Engineer: The target is a DinB family protein from Vibrio: MQIAPISLTAPVQGFSATITGTIETIEQGIALLMQIGNEDYQKAAPPLVTSSMGEHCRHVLDIFHALSDFENGVDYNQRRRGHDVEKTRELAIVEFQSIKQWLSQLTPDEIKQTVTVKTEVALSETLSAEVSAQLEREIAFAAAHATHHYALMKVLAIQLGYQTDKELGFAPATSSYLREKS

The starting design is a 71-residue minibinder: SKPMSPEELRQLRREFQRLDEDDDDDDDERYEEIKEPVAALFESRDEFGEPFDPLIQEDLGHILKALKEMR

Structure prediction before any mutation:
């Protein structure tokens, strides 16, 4: 008679490095936003940066919102330009927390599925294509896209007098490399 | 303003690297503190090979212009 190790009647939720890493990326954004005041959330830092942290947050959130609606097709072209989330730090935190909750509900098997992605493919005019992509790849893309915006938000925060997490804006591979060298 | 081409982005990266490597222009503490996040941005792009978001491209253009004018 073979006895499996402790076996529960419910399936064991598998580990996904992609889901875990993306949640960590979301948490970096929340941690930064919790440090800053709502006035600074809306400020530029000319001459270096003419956008605000709020504008960068809206860009990040729009990608994740499009991704969370993947069952209807992922459309990264749906942009909430001028939305109140650019002006209200607390609203951005709520939206990041909602995205984190959504990511926490995904399973490793679920993210292996193929989804349809609509994206722009031409530089000279507005042209879109619908392509097949693995959901896990798109989640990783959204996290990397977020780190691009976090780098600029870090510039803004520094110029406005804040201290930030050292790894804010780093890609996961960059952070791993730096840990191994130290 | 308008999106940068891939060639323009490569030129921007090279210009930033030259400014970062110049020993004579490192006295401004504010300028030194922003080099790291800008470098990280270019490294992150290389990982996925995606063009930068137009907002990011606009901000990078302003950063480079401002750094050159500080010289």
């Amino acid at each position: 008679m073979q006895i499996a190790p402790i076996s529960l009647t419910a399936p064991v939720q598998g580990f996904s490095a992609t889901i875990t890493g993306t949640i960590e990326t979301i948490e970096q954004g929340i941690a930064l936003l919790m440090q800053i005041g709502n006035e600074d959330y809306q400020k530029a830092a000319p001459p270096l940066v003419t956008s605000s942290m709020g504008e960068h947050c809206r860009h990040v959130l729009d990608i994740f919102h499009a991704l969370s609606d993947f069952e209807n097709g992922v459309d990264y072209n749906q942009r909430r330009r001028g939305h109140d989330v650019e002006k209200t730090r607390e609203l951005a935190i709520v939206e990041f927390q909602s995205i984190k909750q959504w990511l926490s509900q995904l399973t490793p098997d679920e993210i292996k599925q193929t989804v349809t992605v609509k994206t722009e493919v031409a530089l000279s005019e507005t042209l879109s294509a619908e392509v097949s992509a693995q959901l896990e790849r798109e989640i990783a893309f959204a996290a990397a896209h977020a780190t691009h915006h976090y780098a600029l938000m870090k510039v803004l925060a520094i110029q406005l007098g804040y201290q930030t997490d050292k790894e804010l804006g780093f890609a996961p591979a960059t952070s791993s490399y730096l840990r191994e060298k130290s | 303003s308008k999106p940068m081409s891939p060639e323009e982005l490569r030129q921007l990266r090279r210009e930033f690297q030259r400014l970062d490597e110049d020993d004579d222009d490192d006295d401004d503490e504010r300028y030194e503190e922003i080099k790291e996040p800008v470098a990280a941005l270019f490294e992150s792009r290389d990982e996925f090979g995606e063009p930068f978001d137009p907002l990011i491209q606009e901000d990078l253009g302003h950063i480079l212009k401002a750094l050159k004018e500080m010289r």

Where do they meet?

Analyst: The binder's second helix lies along target residues H148 to Q159 and reaches F170. The following loop and third helix cover a histidine-rich patch, the target's H56, H59, H148 and H149, and its loop from P47 to S51. All structures and binding effects here are computed, and none is measured.

Engineer: What does D53Q do in the binder's loop?

Analyst: Predicted affinity decreases. D53 hydrogen-bonds to target H59 and rests against H149, while the glutamine variant has no reliable pose. A short, negatively charged side chain probably suits these histidines better than a longer, neutral one.

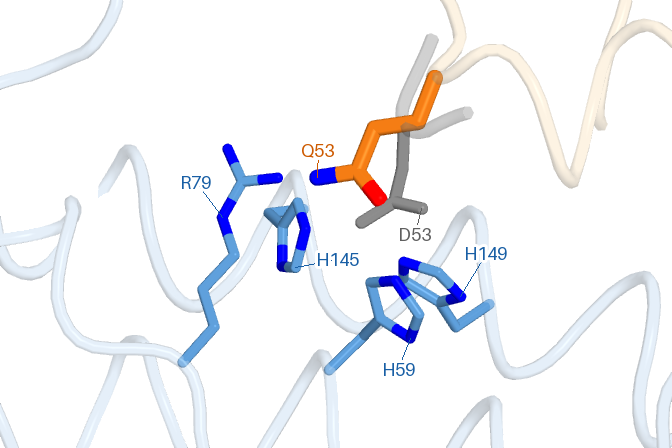
D53Q is shown near target H59, H145 and H149, with the old side chain gray, the new one orange and target residues blue. Throughout, dashed lines are the polar contacts of just the one model drawn; the text follows the consensus of the predictions, so the two can differ.

Engineer: And R30H+H62Y?

Analyst: That pair is predicted to be very harmful. In the starting design, R30 hydrogen-bonds to target Q159 and H62 to target T50. The variant cannot be placed with confidence. Histidine may be too short or tyrosine too bulky, but their effects cannot be separated.

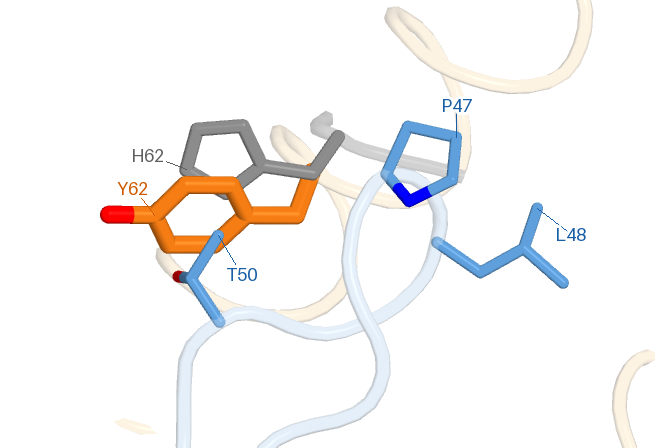
H62Y is shown near target P47, L48 and T50, with the variant laid onto the earlier pose.

Engineer: How does P37Y fare in the second helix?

Analyst: It is computed to be unfavorable. P37 sits against target A151, K154 and V155. Tyrosine keeps those partners, adds I158 and F170, and hydrogen-bonds to the target's L168 backbone. However, the pose shifts, and the binder's S44 loses its bond to target H148. The large ring seems to gain local contact at the expense of the overall fit.

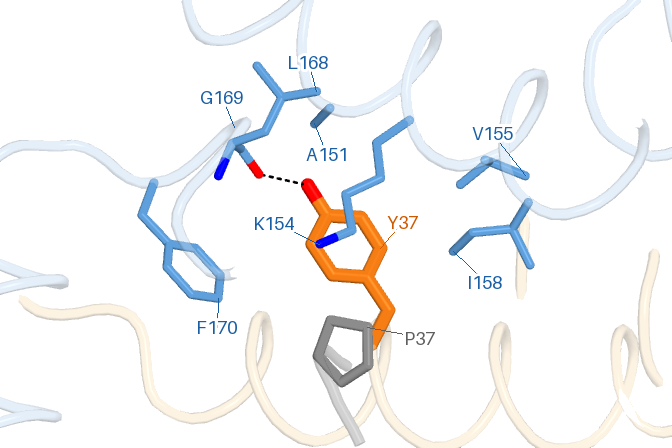
P37Y is shown near target A151, K154, V155 and F170, with the old binder laid onto the new pose.

Engineer: What about A66L in the third helix?

Analyst: It is expected to hurt. Alanine nestles against target P47 and L48, whereas leucine trades P47 for Q159. The binder's I34 also leaves target L48, and its D59 leaves target V49. The extra bulk may disturb packing around this target loop.

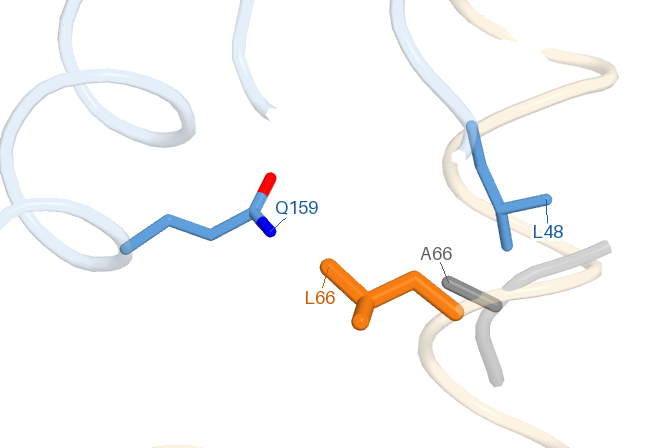
A66L is shown near target L48 and Q159, with the old binder laid onto the new pose.

Engineer: Suppose the binder takes F48N.

Analyst: Predicted affinity goes down. At the end of the second helix, F48 covers target R137, A140 and A144, while asparagine makes no lasting contact. Exposed alanines offer a nonpolar surface that probably suits a broad ring better than a small amide.

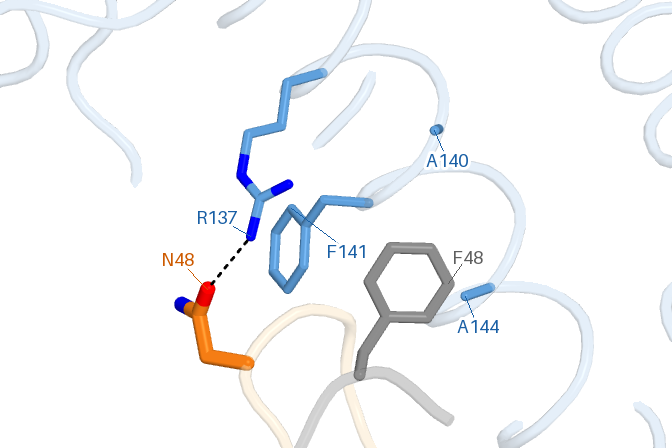
F48N is shown near target R137, A140, F141 and A144.

Engineer: What happens with I56H?

Analyst: The mutation is predicted to be harmful. I56, in the third helix, lies against target H148 and H149, and histidine leaves the pose uncertain. A polar ring may fit this pocket less well than a branched aliphatic side chain.

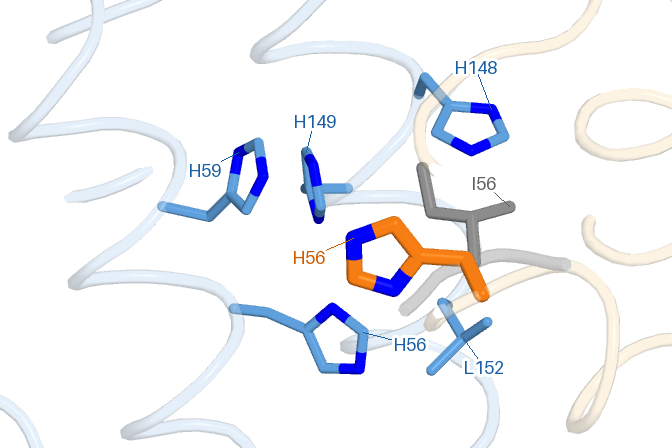
I56H is shown near target H56, H59, H148, H149 and L152.

Engineer: And F52N, back in the loop?

Analyst: It is expected to hurt. F52 leans on target H148, but asparagine touches target L123 instead, and the binder's F48 slips off target A144. The ring may both cover the histidine and help position its neighbors.

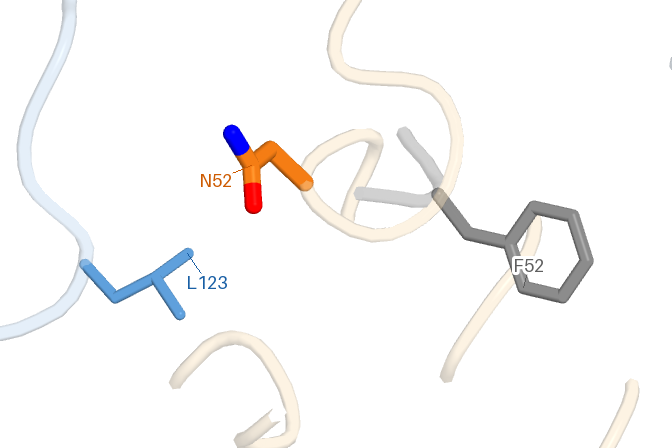
F52N is shown near target L123, with the old binder laid onto the new pose.

Engineer: How does A40Y compare?

Analyst: It is predicted to be harmless, with no clear gain. A40, in the second helix, touches target F170. Tyrosine instead reaches target H148 and A151 and hydrogen-bonds to T147. Meanwhile, the binder's E36 loses target F170, and its I63 loses a backbone bond to target L48. The gains and losses may cancel.

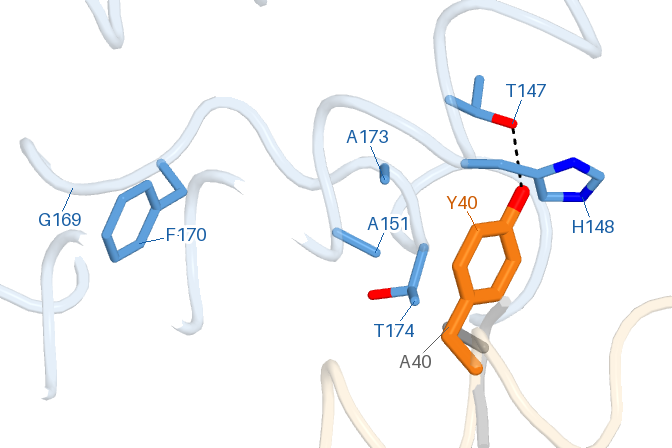
A40Y is shown near target T147, H148, A151 and F170.

Engineer: What does R45Y change?

Analyst: Predicted affinity stays about level. Arginine and tyrosine both only graze target H148, so this helix position seems peripheral.

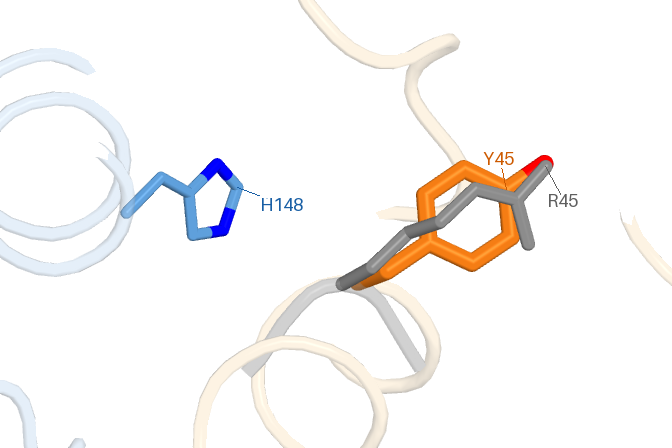
R45Y is shown near target H148.

Engineer: And next door, S44H?

Analyst: That is computed to be neutral. Serine's hydrogen bond to target H148 gives way to histidine resting on target F170, apparently an even exchange. The starting sequence remains the best design so far.

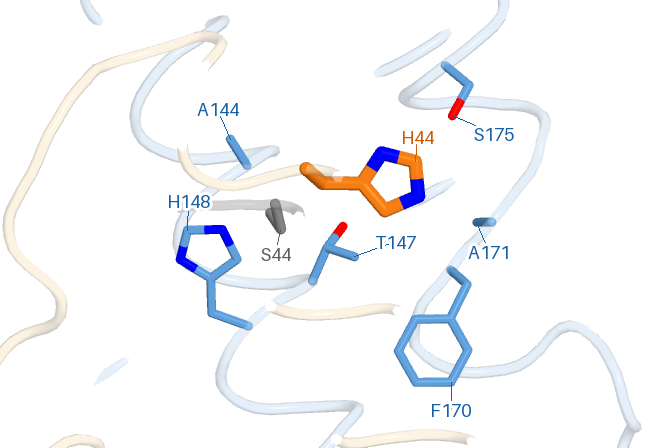
S44H is shown near target H148, F170 and A171.

Engineer: What comes of A39R in the same helix?

Analyst: Predicted affinity increases, making this the best design so far. Neither side chain holds a steady contact with the target, and the binder's R30 even loses its bond to target Q159, so the contacts do not explain the gain. R39 is carried forward.

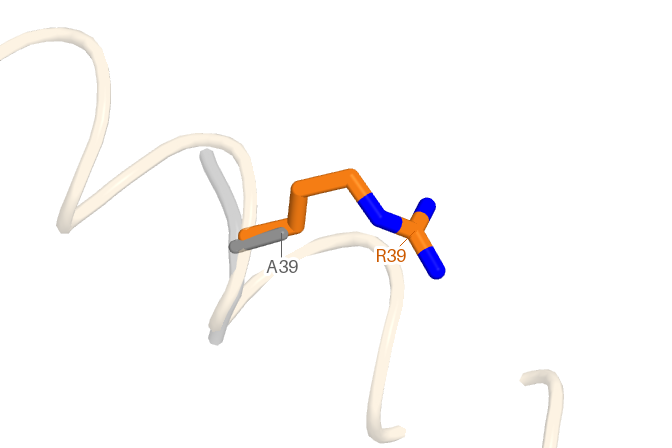
A39R is shown, with no target residue close enough to draw.

Engineer: What if E50I+I56V is added to that?

Analyst: The pair is computed to be favorable, and both mutations stay in the best design so far. In the binder's loop, E50 touches only target F141, while isoleucine also spreads over A144, H145 and H148. V56 retains the partners I56 has in the A39R design, target H148, H149 and L152. Replacing a charge with a hydrocarbon plausibly suits this ring-lined surface, but neither mutation appears alone, so the credit belongs to the pair.

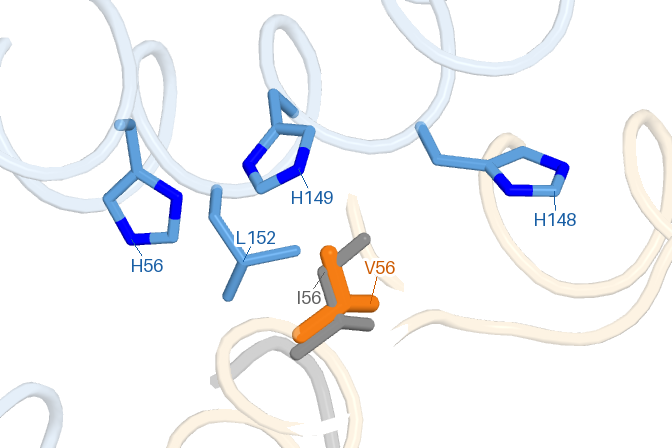
I56V is shown near target H56, H148, H149 and L152.

Engineer: How about I63T in the third helix?

Analyst: It is expected to help, and it joins the best design so far. I63 contacts target L48, V49 and V155 and shares a backbone hydrogen bond with L48. Threonine gives up the packing but keeps that bond and adds one from its hydroxyl to the same residue's backbone. The binder's D59 also gains a bond to the backbone of target T50, and R30 regains target Q159. A small polar side chain may suit the exposed backbone of this loop.

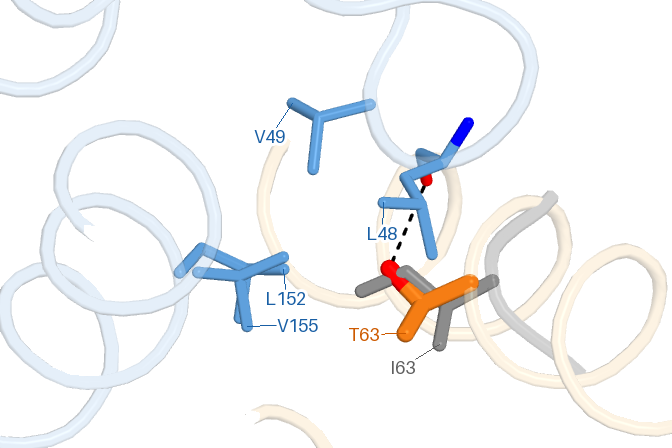
I63T is shown near target L48, V49, L152 and V155.

Engineer: What does E43Y do on that background?

Analyst: Predicted affinity decreases. E43, in the second helix, hydrogen-bonds to target T174, which tyrosine merely brushes. The binder's E47 also lets go of target A171 and the A173 backbone. Glutamate probably helps secure this edge of the interface.

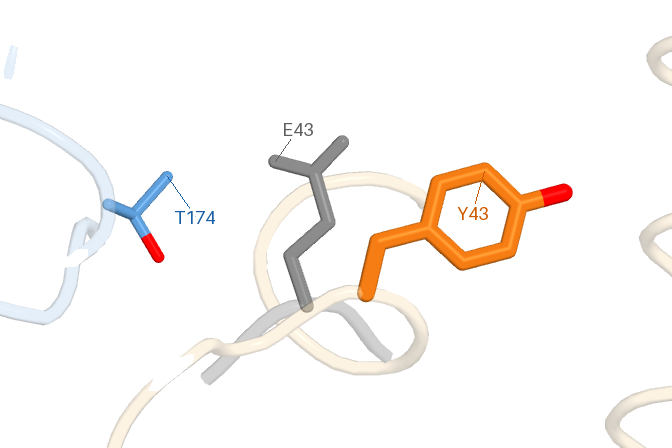
E43Y is shown near target T174.

Engineer: And the combination E43Y+K68E?

Analyst: It is predicted to be harmful compared with the best design so far. The bond to target T174 disappears again, and the binder's F48 loses target T147 and H148. Position 68, in the third helix, has no steady target contact with either charge, and the reversal does not rescue the tyrosine.

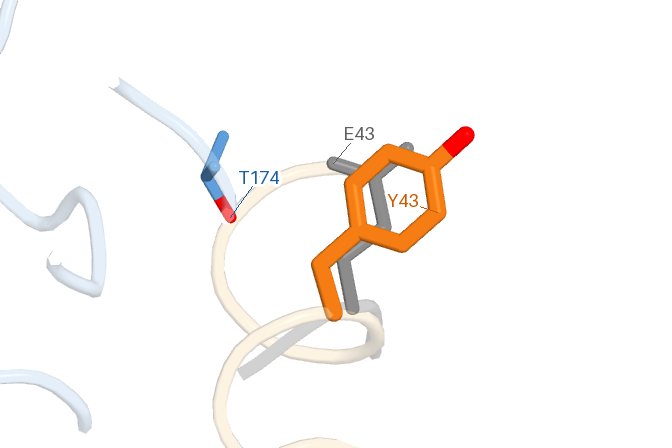
E43Y, from the E43Y+K68E variant, is shown near target T174.

Engineer: What about E43Y+S44D?

Analyst: This is computed to be unfavorable too. Y43 has no stable partner, and where S44 now rests on target A171, aspartate only skims A171 and T174. The binder's E47 again loses its hold. Since E43Y is expected to hurt alone, the aspartate's own effect is unclear.

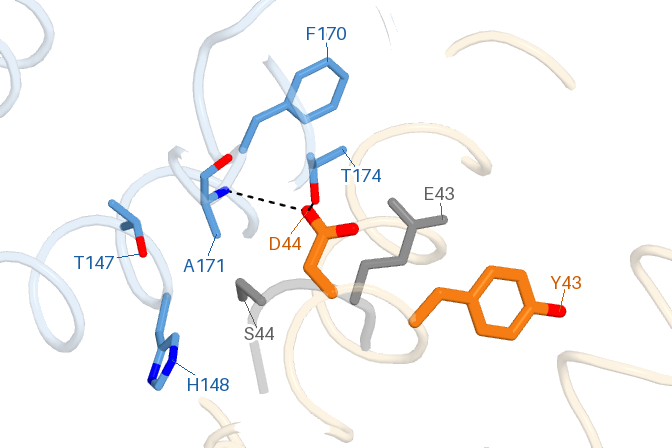
E43Y+S44D is shown near target F170, A171 and T174.

Engineer: Which design is best overall?

Analyst: The one with A39R+E50I+I56V+I63T. Its predicted affinity is far higher than the starting design's, and its interface is modelled with confidence.

Its sequence is: SKPMSPEELRQLRREFQRLDEDDDDDDDERYEEIKEPVRALFESRDEFGIPFDPLVQEDLGHTLKALKEMR

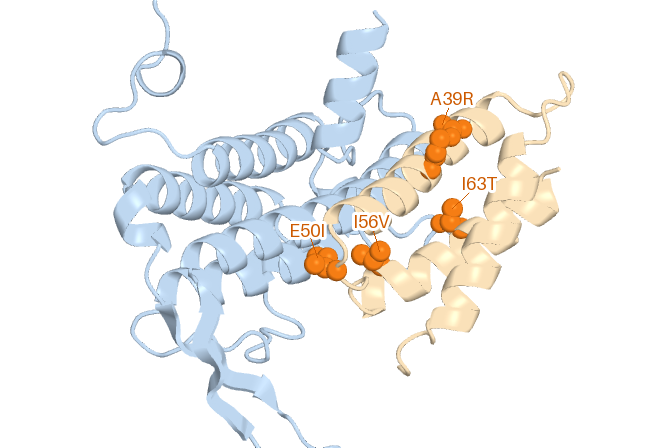
The final complex is shown with the target pale blue, the binder pale orange and the changed side chains as orange spheres.

Engineer: So what does this target want from a binder?

Analyst: The predictions favor nonpolar cover over the target's F141 to V155 stretch, supplied by the binder's P37, L41, F48, I50, F52 and V56. That means a compact residue at 37, aromatic rings at 48 and 52, and branched aliphatic side chains at 50 and 56, though I50 and V56 are supported only as a pair.

Around that core, they favor well-placed polar groups: binder D53 for the target's histidines, T63 for the target's L48 backbone and E43 for target T174. The binder's D59, bonding to target T50, S51 and H56, and its E36, forming a salt bridge with target K154, also feature, although no variant changes them. R39 is favored for reasons the contacts do not reveal, while binder positions 40, 44 and 45 tolerate some change.

In the binder, the predictions argue against added bulk at 37 and 66, asparagine at 48 or 52, glutamine at 53, histidine at 56, tyrosine at 43 and the R30H+H62Y pair. Extra contacts seem most useful when they leave the surrounding fit intact.